# A helical minibinder for an MpsC domain protein

The surface covered by the binder was a largely helical, leucine-rich patch, edged with charged residues, on the Na+-translocating membrane potential-generating system MpsC domain-containing protein. All structures and outcomes below were predicted by a structural model and, although plausible, have not been verified by experiment.

Target sequence: MSEKLTRKWRYLLTIATIIVLAFQGADVARLNIKVYQEIFGVGVHDQKIDISDNKIIILAGTKRIVALDSLSEEYGELVSALDAALSTKYKNRIKEELEALYNIKVIGLFGDYDPKAVMSCIVVCFEIK

Starting binder, 83 residues: MSRRRRRRRQARIAARLIARVRRLARRLERTGKKVSKSEILSLFREAKRSGVSVDTKIKILYTLLYIASGGASFSDVERFIEQ

The two are predicted to dock like this:
């Protein structure tokens, strides 16, 4: 096989990979905006999506109810319980939506919210079916 | 105990809790008297241990936050109460 043909093949694979990642990232970002608004009733901003090694990592800025100082100060236990229940609903929904959009099985889903940074993070671990 | 019998029991528990929390909200609205923190937290702890669905817990917890605010609108809380 000629050197020129092998080099063109590598360029085509690289371009195809970049295109696939860009489309997957944009679809994931749109999905997360939708699900976040439906479950938490708030928007997200400044999303960073990383898809590699059978993982999807989503970082997003968002102001959840646990970040409201007045409510958290007096009724912190109640506010935390509500946020935890909403988080459970969000995780179940994002798993269902990702499995519906892609030919994957979600095998682990981890998430946390930092009220001081006003930021959420989820890590989705998956297998390709 | 059968799966159908367990479901009926959970539905009864959920309905009873929702009714109690709604009565408390109506009492606040009728009288204008603030509900004590201890009464709110008692219902919160009962909801936590009840084993009702996540959706039912969310409804109860939103209503308890509405009551805790004295029925006053917080933008974020009021929006969630209407869900």
């Amino acid at each position: 096989m000629s050197e020129k043909l092998t080099r063109k093949w590598r360029y085509l694979l690289t371009i195809a990979t970049i295109i696939v990642l860009a489309f997957q990232g944009a679809d994931v970002a749109r999905l997360n905006i939708k699900v976040y608004q439906e479950i938490f009733g708030v928007g997200v901003h400044d999303q960073k999506i990383d898809i590699s090694d059978n993982k999807i990592i989503i970082l997003a800025g968002t102001k959840r109810i646990v970040a409201l100082d007045s409510l958290s100060e007096e009724y912190g236990e109640l506010v935390s319980a509500l946020d935890a229940a909403l988080s459970t609903k969000y995780k179940n929904r994002i798993k269902e939506e990702l499995e519906a959009l892609y030919n994957i099985k979600v095998i682990g889903l981890f998430g946390d919210y930092d009220p001081k940074a006003v930021m959420s993070c989820i890590v989705v671990c998956f297998e390709i079916k | 105990m059968s799966r159908r019998r367990r479901r009926r029991r959970q539905a009864r528990i959920a309905a009873r809790l929702i009714a109690r929390v709604r009565r408390l909200a109506r009492r606040l609205e009728r009288t204008g008297k603030k509900v004590s923190k201890s009464e709110i937290l008692s219902l919160f702890r009962e909801a936590k241990r009840s084993g009702v669905s996540v959706d039912t817990k969310i409804k109860i917890l939103y209503t308890l936050l509405y009551i805790a605010s004295g029925g006053a609108s917080f933008s974020d809380v009021e929006r969630f109460i209407e869900q």

The binder's second and third helices lay across the patch, which ran from target Leu68 to Lys89. Each mutant was made from the best design so far, the incumbent, and compared with it. Residues belong to the binder unless marked as the target's.

## Mutant 1

Changing Asp55 to Leu, Asp76 to Ala and Gln83 to Tyr made the design rank worse. Asp55, on the third helix, had formed a salt bridge with target Lys89, which the uncharged leucine only grazed. Positions 76 and 83 made no lasting contact before or after, so the lost bridge was the likeliest cause.

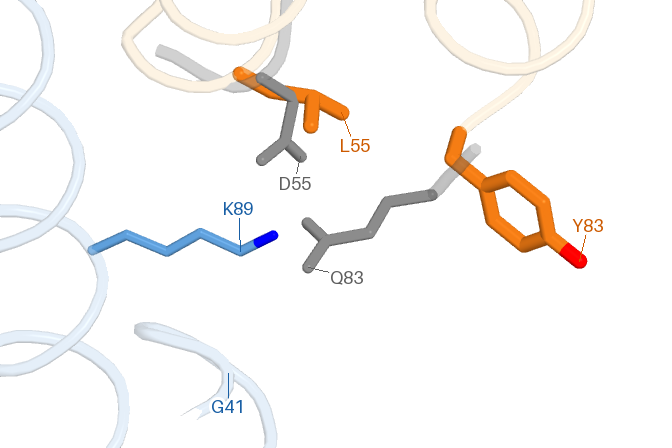
Asp55 to Leu and Gln83 to Tyr, with old side chains in gray, new ones in orange, and target Gly41 and Lys89 in blue. Dashes in these pictures mark polar contacts in a single prediction; only those that persist from model to model count as bonds in the text.

## Mutant 2

The combination of Asp55 to Pro, Val77 to Leu and Gln83 to Met also ranked worse. Proline gave up the salt bridge and, lacking a backbone NH, may have strained the helix. Position 77 lost its faint contact with target Ile65, and position 83 remained unengaged. A new contact between Leu41 and target Tyr75 did not compensate.

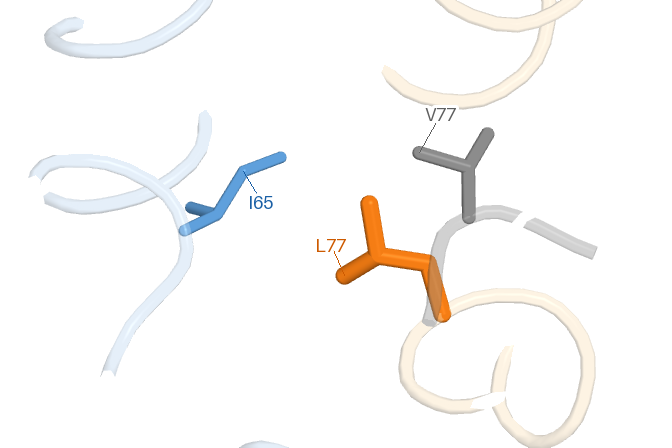
Val77 to Leu near target Ile65, with the old binder superimposed on the new pose.

## Mutant 3

Ala68 to Val, on the third helix, ranked worse. Valine still met target Tyr75, but Ile40 lost that ring and Leu65 lost target Leu78. The branched side chain probably wedged apart surfaces that alanine had let close.

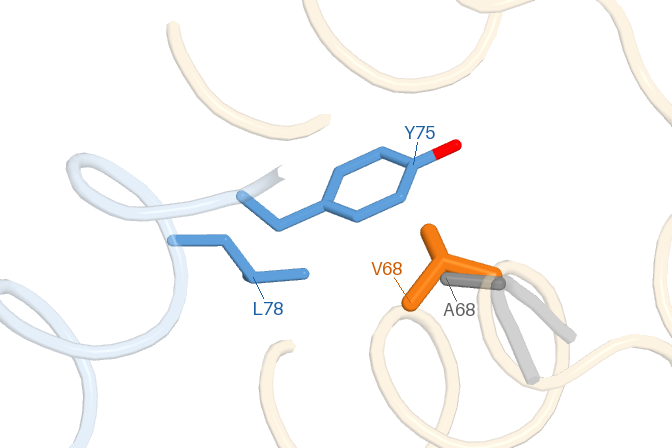
Ala68 to Val beside target Tyr75 and Leu78.

## Mutant 4

With Leu64 to Phe, the design ranked far worse. Leu64 had rested against target Leu78 in the middle of the patch, and the mutant could not be placed reliably on the target. A rigid ring was presumably too bulky for this space.

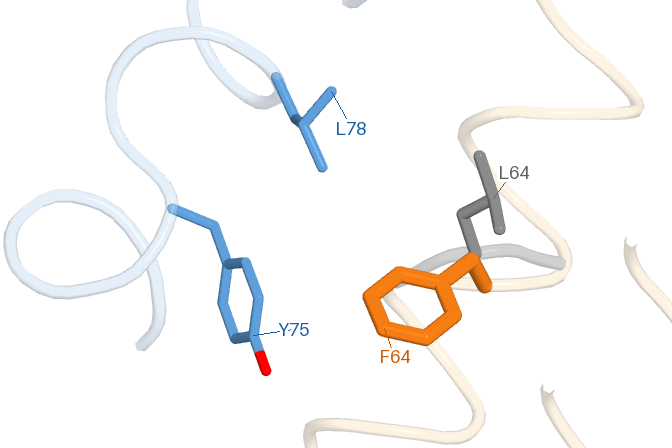
Leu64 to Phe with target Tyr75 and Leu78.

## Mutant 5

Val77 to Ile left the ranking about level. This fourth-helix position lost its glancing contact with target Ile65, which apparently mattered little. The starting design remained the incumbent.

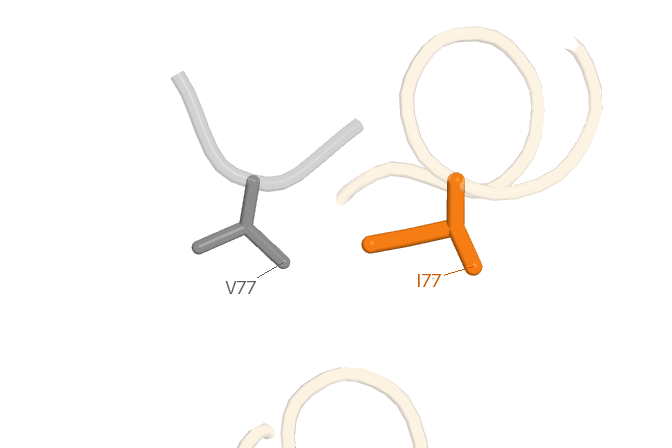
Val77 to Ile, with the old binder superimposed on the new pose and no target residue close enough to draw.

## Mutant 6

Leu41 to Tyr ranked better. The leucine, on the second helix, had held no lasting contact, whereas tyrosine lay against target Tyr75 and Glu77. Its longer reach and polar-tipped ring plausibly suited an edge that was part aromatic and part charged. This mutant became the incumbent.

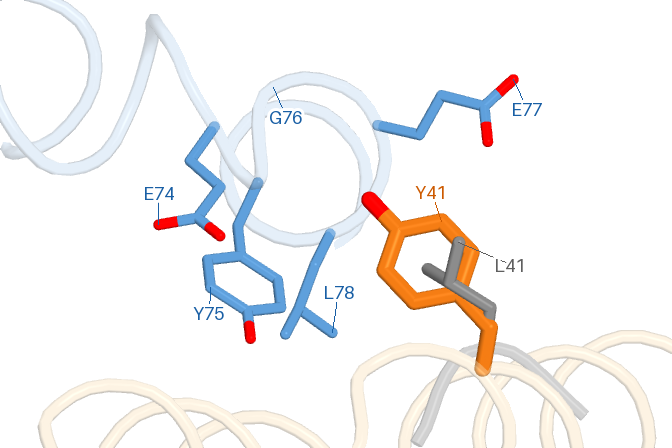
Leu41 to Tyr beside target Glu74, Tyr75, Gly76, Glu77 and Leu78.

## Mutant 7

Together, Phe44 to Asn, Val54 to Trp and Asp76 to Leu ranked worse. Phe44 had spanned target Glu77, Leu78 and Ala81, but the small, polar asparagine reached only Leu78. Trp54 kept target Ala85 and added Thr88, while Leu76 brushed target Phe40. These peripheral gains may have been outweighed by losing the ring, although no mutation was tested separately.

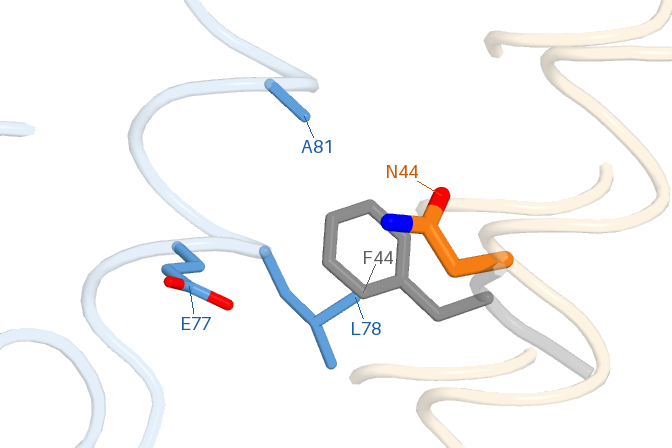
Phe44 to Asn facing target Glu77, Leu78 and Ala81.

## Mutant 8

A mutant carrying Val54 to Ser, Leu64 to Phe and Arg79 to Asn ranked far worse. Serine lost valine's contact with target Ala85, and position 79 stayed clear of the target. Phe64 still touched target Leu78, but the binder shifted. Leu61 lost that leucine, while Tyr41 gained it and Leu65 gained target Leu68 and Leu82. Given mutant 4, Phe64 was the chief suspect.

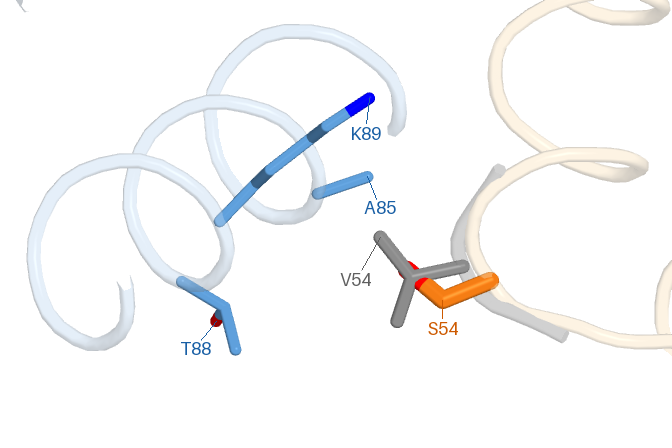
Val54 to Ser near target Ala85, Thr88 and Lys89.

## Mutant 9

Ser73 to Val ranked about the same as the incumbent. Neither side chain at this loop position engaged the target steadily. The binder moved, bringing Leu65 onto target Leu82 and Ser69 onto target Leu71 but drawing Leu61 off target Leu78. Gains and losses seemingly balanced, and the mutation was not kept.

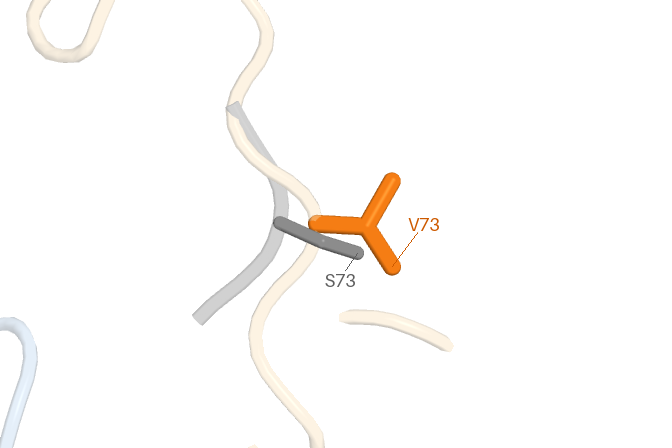
Ser73 to Val, with no target residue close enough to draw.

## Mutant 10

Combining Leu43 to Ile, Lys57 to Leu and Ser73 to Val gave a design that ranked better. The binder shifted, and Val73 now met target Leu68, a natural pairing of nonpolar side chains. Tyr41 gained target Leu78, Leu65 gained target Leu82, and Ser69 gained target Leu71, this time with Leu61 keeping its contacts.

Positions 43 and 57 made no steady contact before or after. Since Val73 alone had been neutral, one or both may have helped indirectly, perhaps by adjusting how the helices sat together. All three mutations passed into the new incumbent.

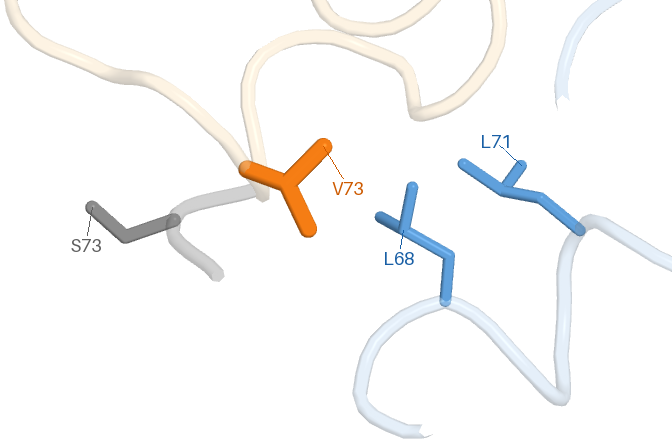
Ser73 to Val beside target Leu68 and Leu71.

## Mutant 11

Tyr41 to Phe, Asp55 to Tyr and Ala68 to Tyr, made together, ranked far worse. No dependable binding arrangement emerged. The mutant had shed the hydroxyl at 41 and the charge facing target Lys89, and carried a large ring where even valine had fared poorly. Crowding at target Tyr75 was plausible, but the blame could not be divided.

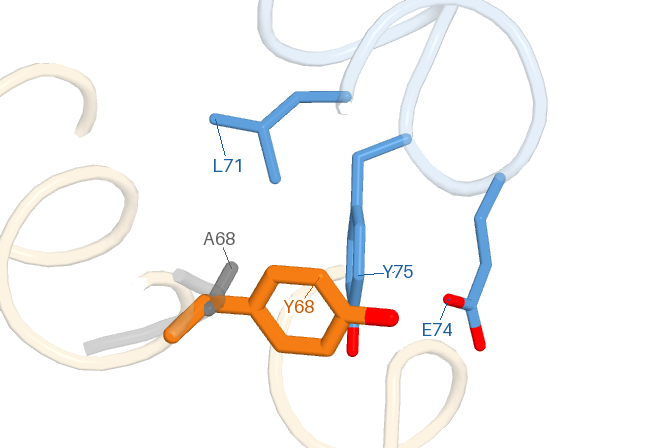
Ala68 to Tyr near target Leu71, Glu74 and Tyr75, with the mutant superimposed on the earlier design's pose.

## Mutant 12

Phe44 to Tyr made no appreciable difference to the ranking. Either ring covered target Glu77, Leu78 and Ala81, suggesting that the hydroxyl was tolerated but added little. Phe44 was retained.

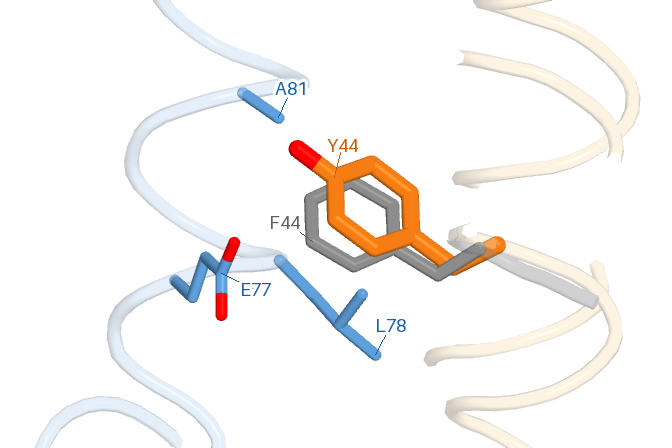
Phe44 to Tyr against target Glu77, Leu78 and Ala81.

## Mutant 13

After Phe74 to Leu, the design ranked much as before. In the incumbent, this loop residue had touched target Leu68. The smaller leucine did not, and Leu61 also lost target Leu78. The contacts did not explain why these losses cost so little. Phe74 stayed.

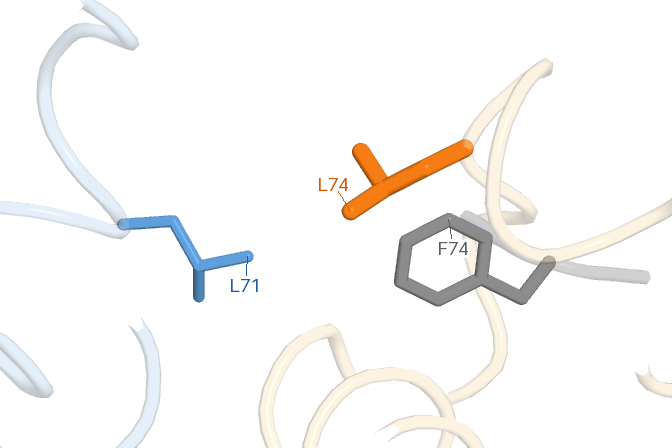
Phe74 to Leu near target Leu71, with the old binder superimposed on the new pose.

## Mutant 14

Ala19 to Gly, Lys59 to Asp and Val77 to Ala ranked roughly level with the incumbent. None of these positions, on the first, third and fourth helices, held a lasting target contact, which probably explained why even a charge reversal was tolerated. None was adopted.

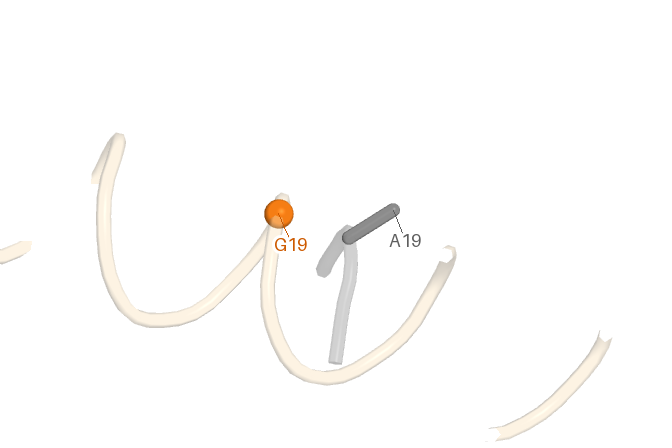
Ala19 to Gly, with no target residue close enough to draw.

## Mutant 15

Replacing a third-helix leucine, Leu61 to His, made the design rank worse. Histidine touched the same target residues, Leu78, Ala81 and Leu82, although Phe74 lost target Leu68. Those three nonpolar side chains offered the imidazole no hydrogen-bond partner, so burying it was probably costly.

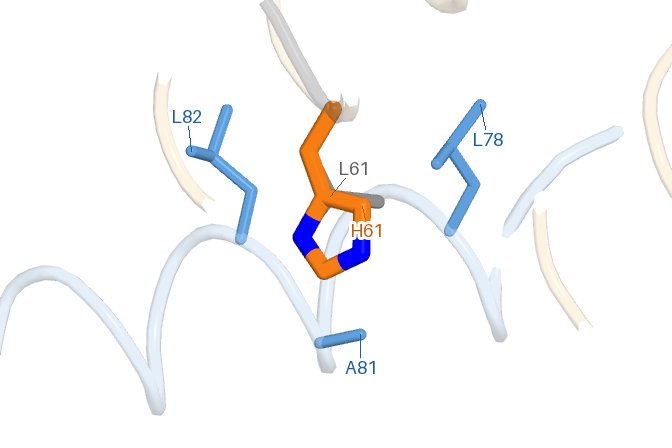
Leu61 to His against target Leu78, Ala81 and Leu82.

## Mutant 16

The ranking held steady with Leu28 to Gln, Glu29 to Ile and Phe44 to Tyr. The two first-helix positions did not engage the target, and Tyr44 preserved the ring's contacts, as in mutant 12. The incumbent stood.

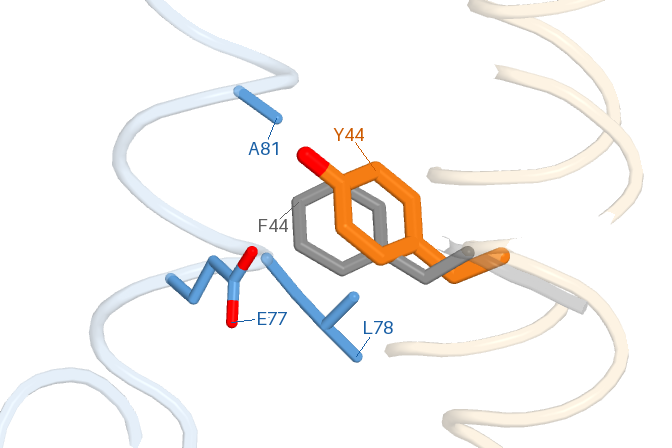
Phe44 to Tyr alongside target Glu77, Leu78 and Ala81.

## Mutant 17

Asp55 to Gln, Leu64 to Phe and Leu65 to Ile produced a design that ranked far worse. Its position on the target was left uncertain. Glutamine lacked the charge for the salt bridge, and isoleucine altered the shape of a residue that had reached target Leu71, Leu78, Val79 and Leu82. Phe64 had been severely damaging alone, so the cost of the other two remained unknown.

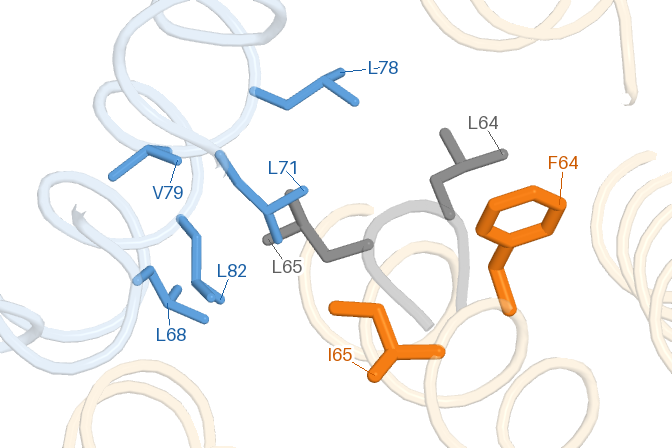
Leu65 to Ile and Leu64 to Phe near target Leu68, Leu71, Leu78, Val79 and Leu82, with the mutant superimposed on the earlier design's pose.

## The final design and the target's preferences

The best design was mutant 10, carrying Leu41 to Tyr, Leu43 to Ile, Lys57 to Leu and Ser73 to Val. It ranked far better than the start, and its interface was predicted with confidence.

Final binder: MSRRRRRRRQARIAARLIARVRRLARRLERTGKKVSKSEIYSIFREAKRSGVSVDTLIKILYTLLYIASGGAVFSDVERFIEQ

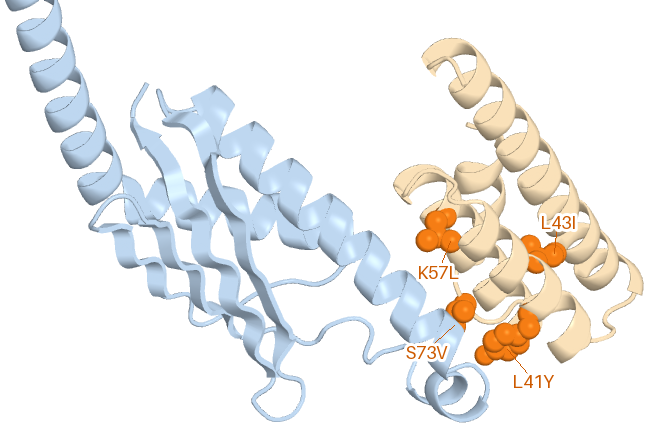
The final complex, with the target in pale blue, the binder in pale orange and the side chains changed from the start as orange spheres.

The predictions favored a close-fitting nonpolar center, with Leu61, Leu64 and Leu65 around target Leu78. Val54, Ile58 and Tyr62 continued the packing across target Leu82, Ala85 and Leu86. Along the edge formed by target Tyr75 and Glu77, the preference was for tyrosine at 41, phenylalanine or tyrosine at 44, and a small alanine at 68. Lys37, hydrogen-bonded to the backbone of target Glu74, and Ile40 also served this edge but were never varied.

At one end, Val73 reached target Leu68, though it featured in an improvement only alongside Ile43 and Leu57. At the other, an acid at 55 appeared to suit target Lys89, since every mutant lacking it ranked worse, albeit always with other mutations present. The changes to avoid, on these predictions, were extra bulk at 64 or 68, a polar ring at 61, and probably the loss of the ring at 44 or the charge at 55.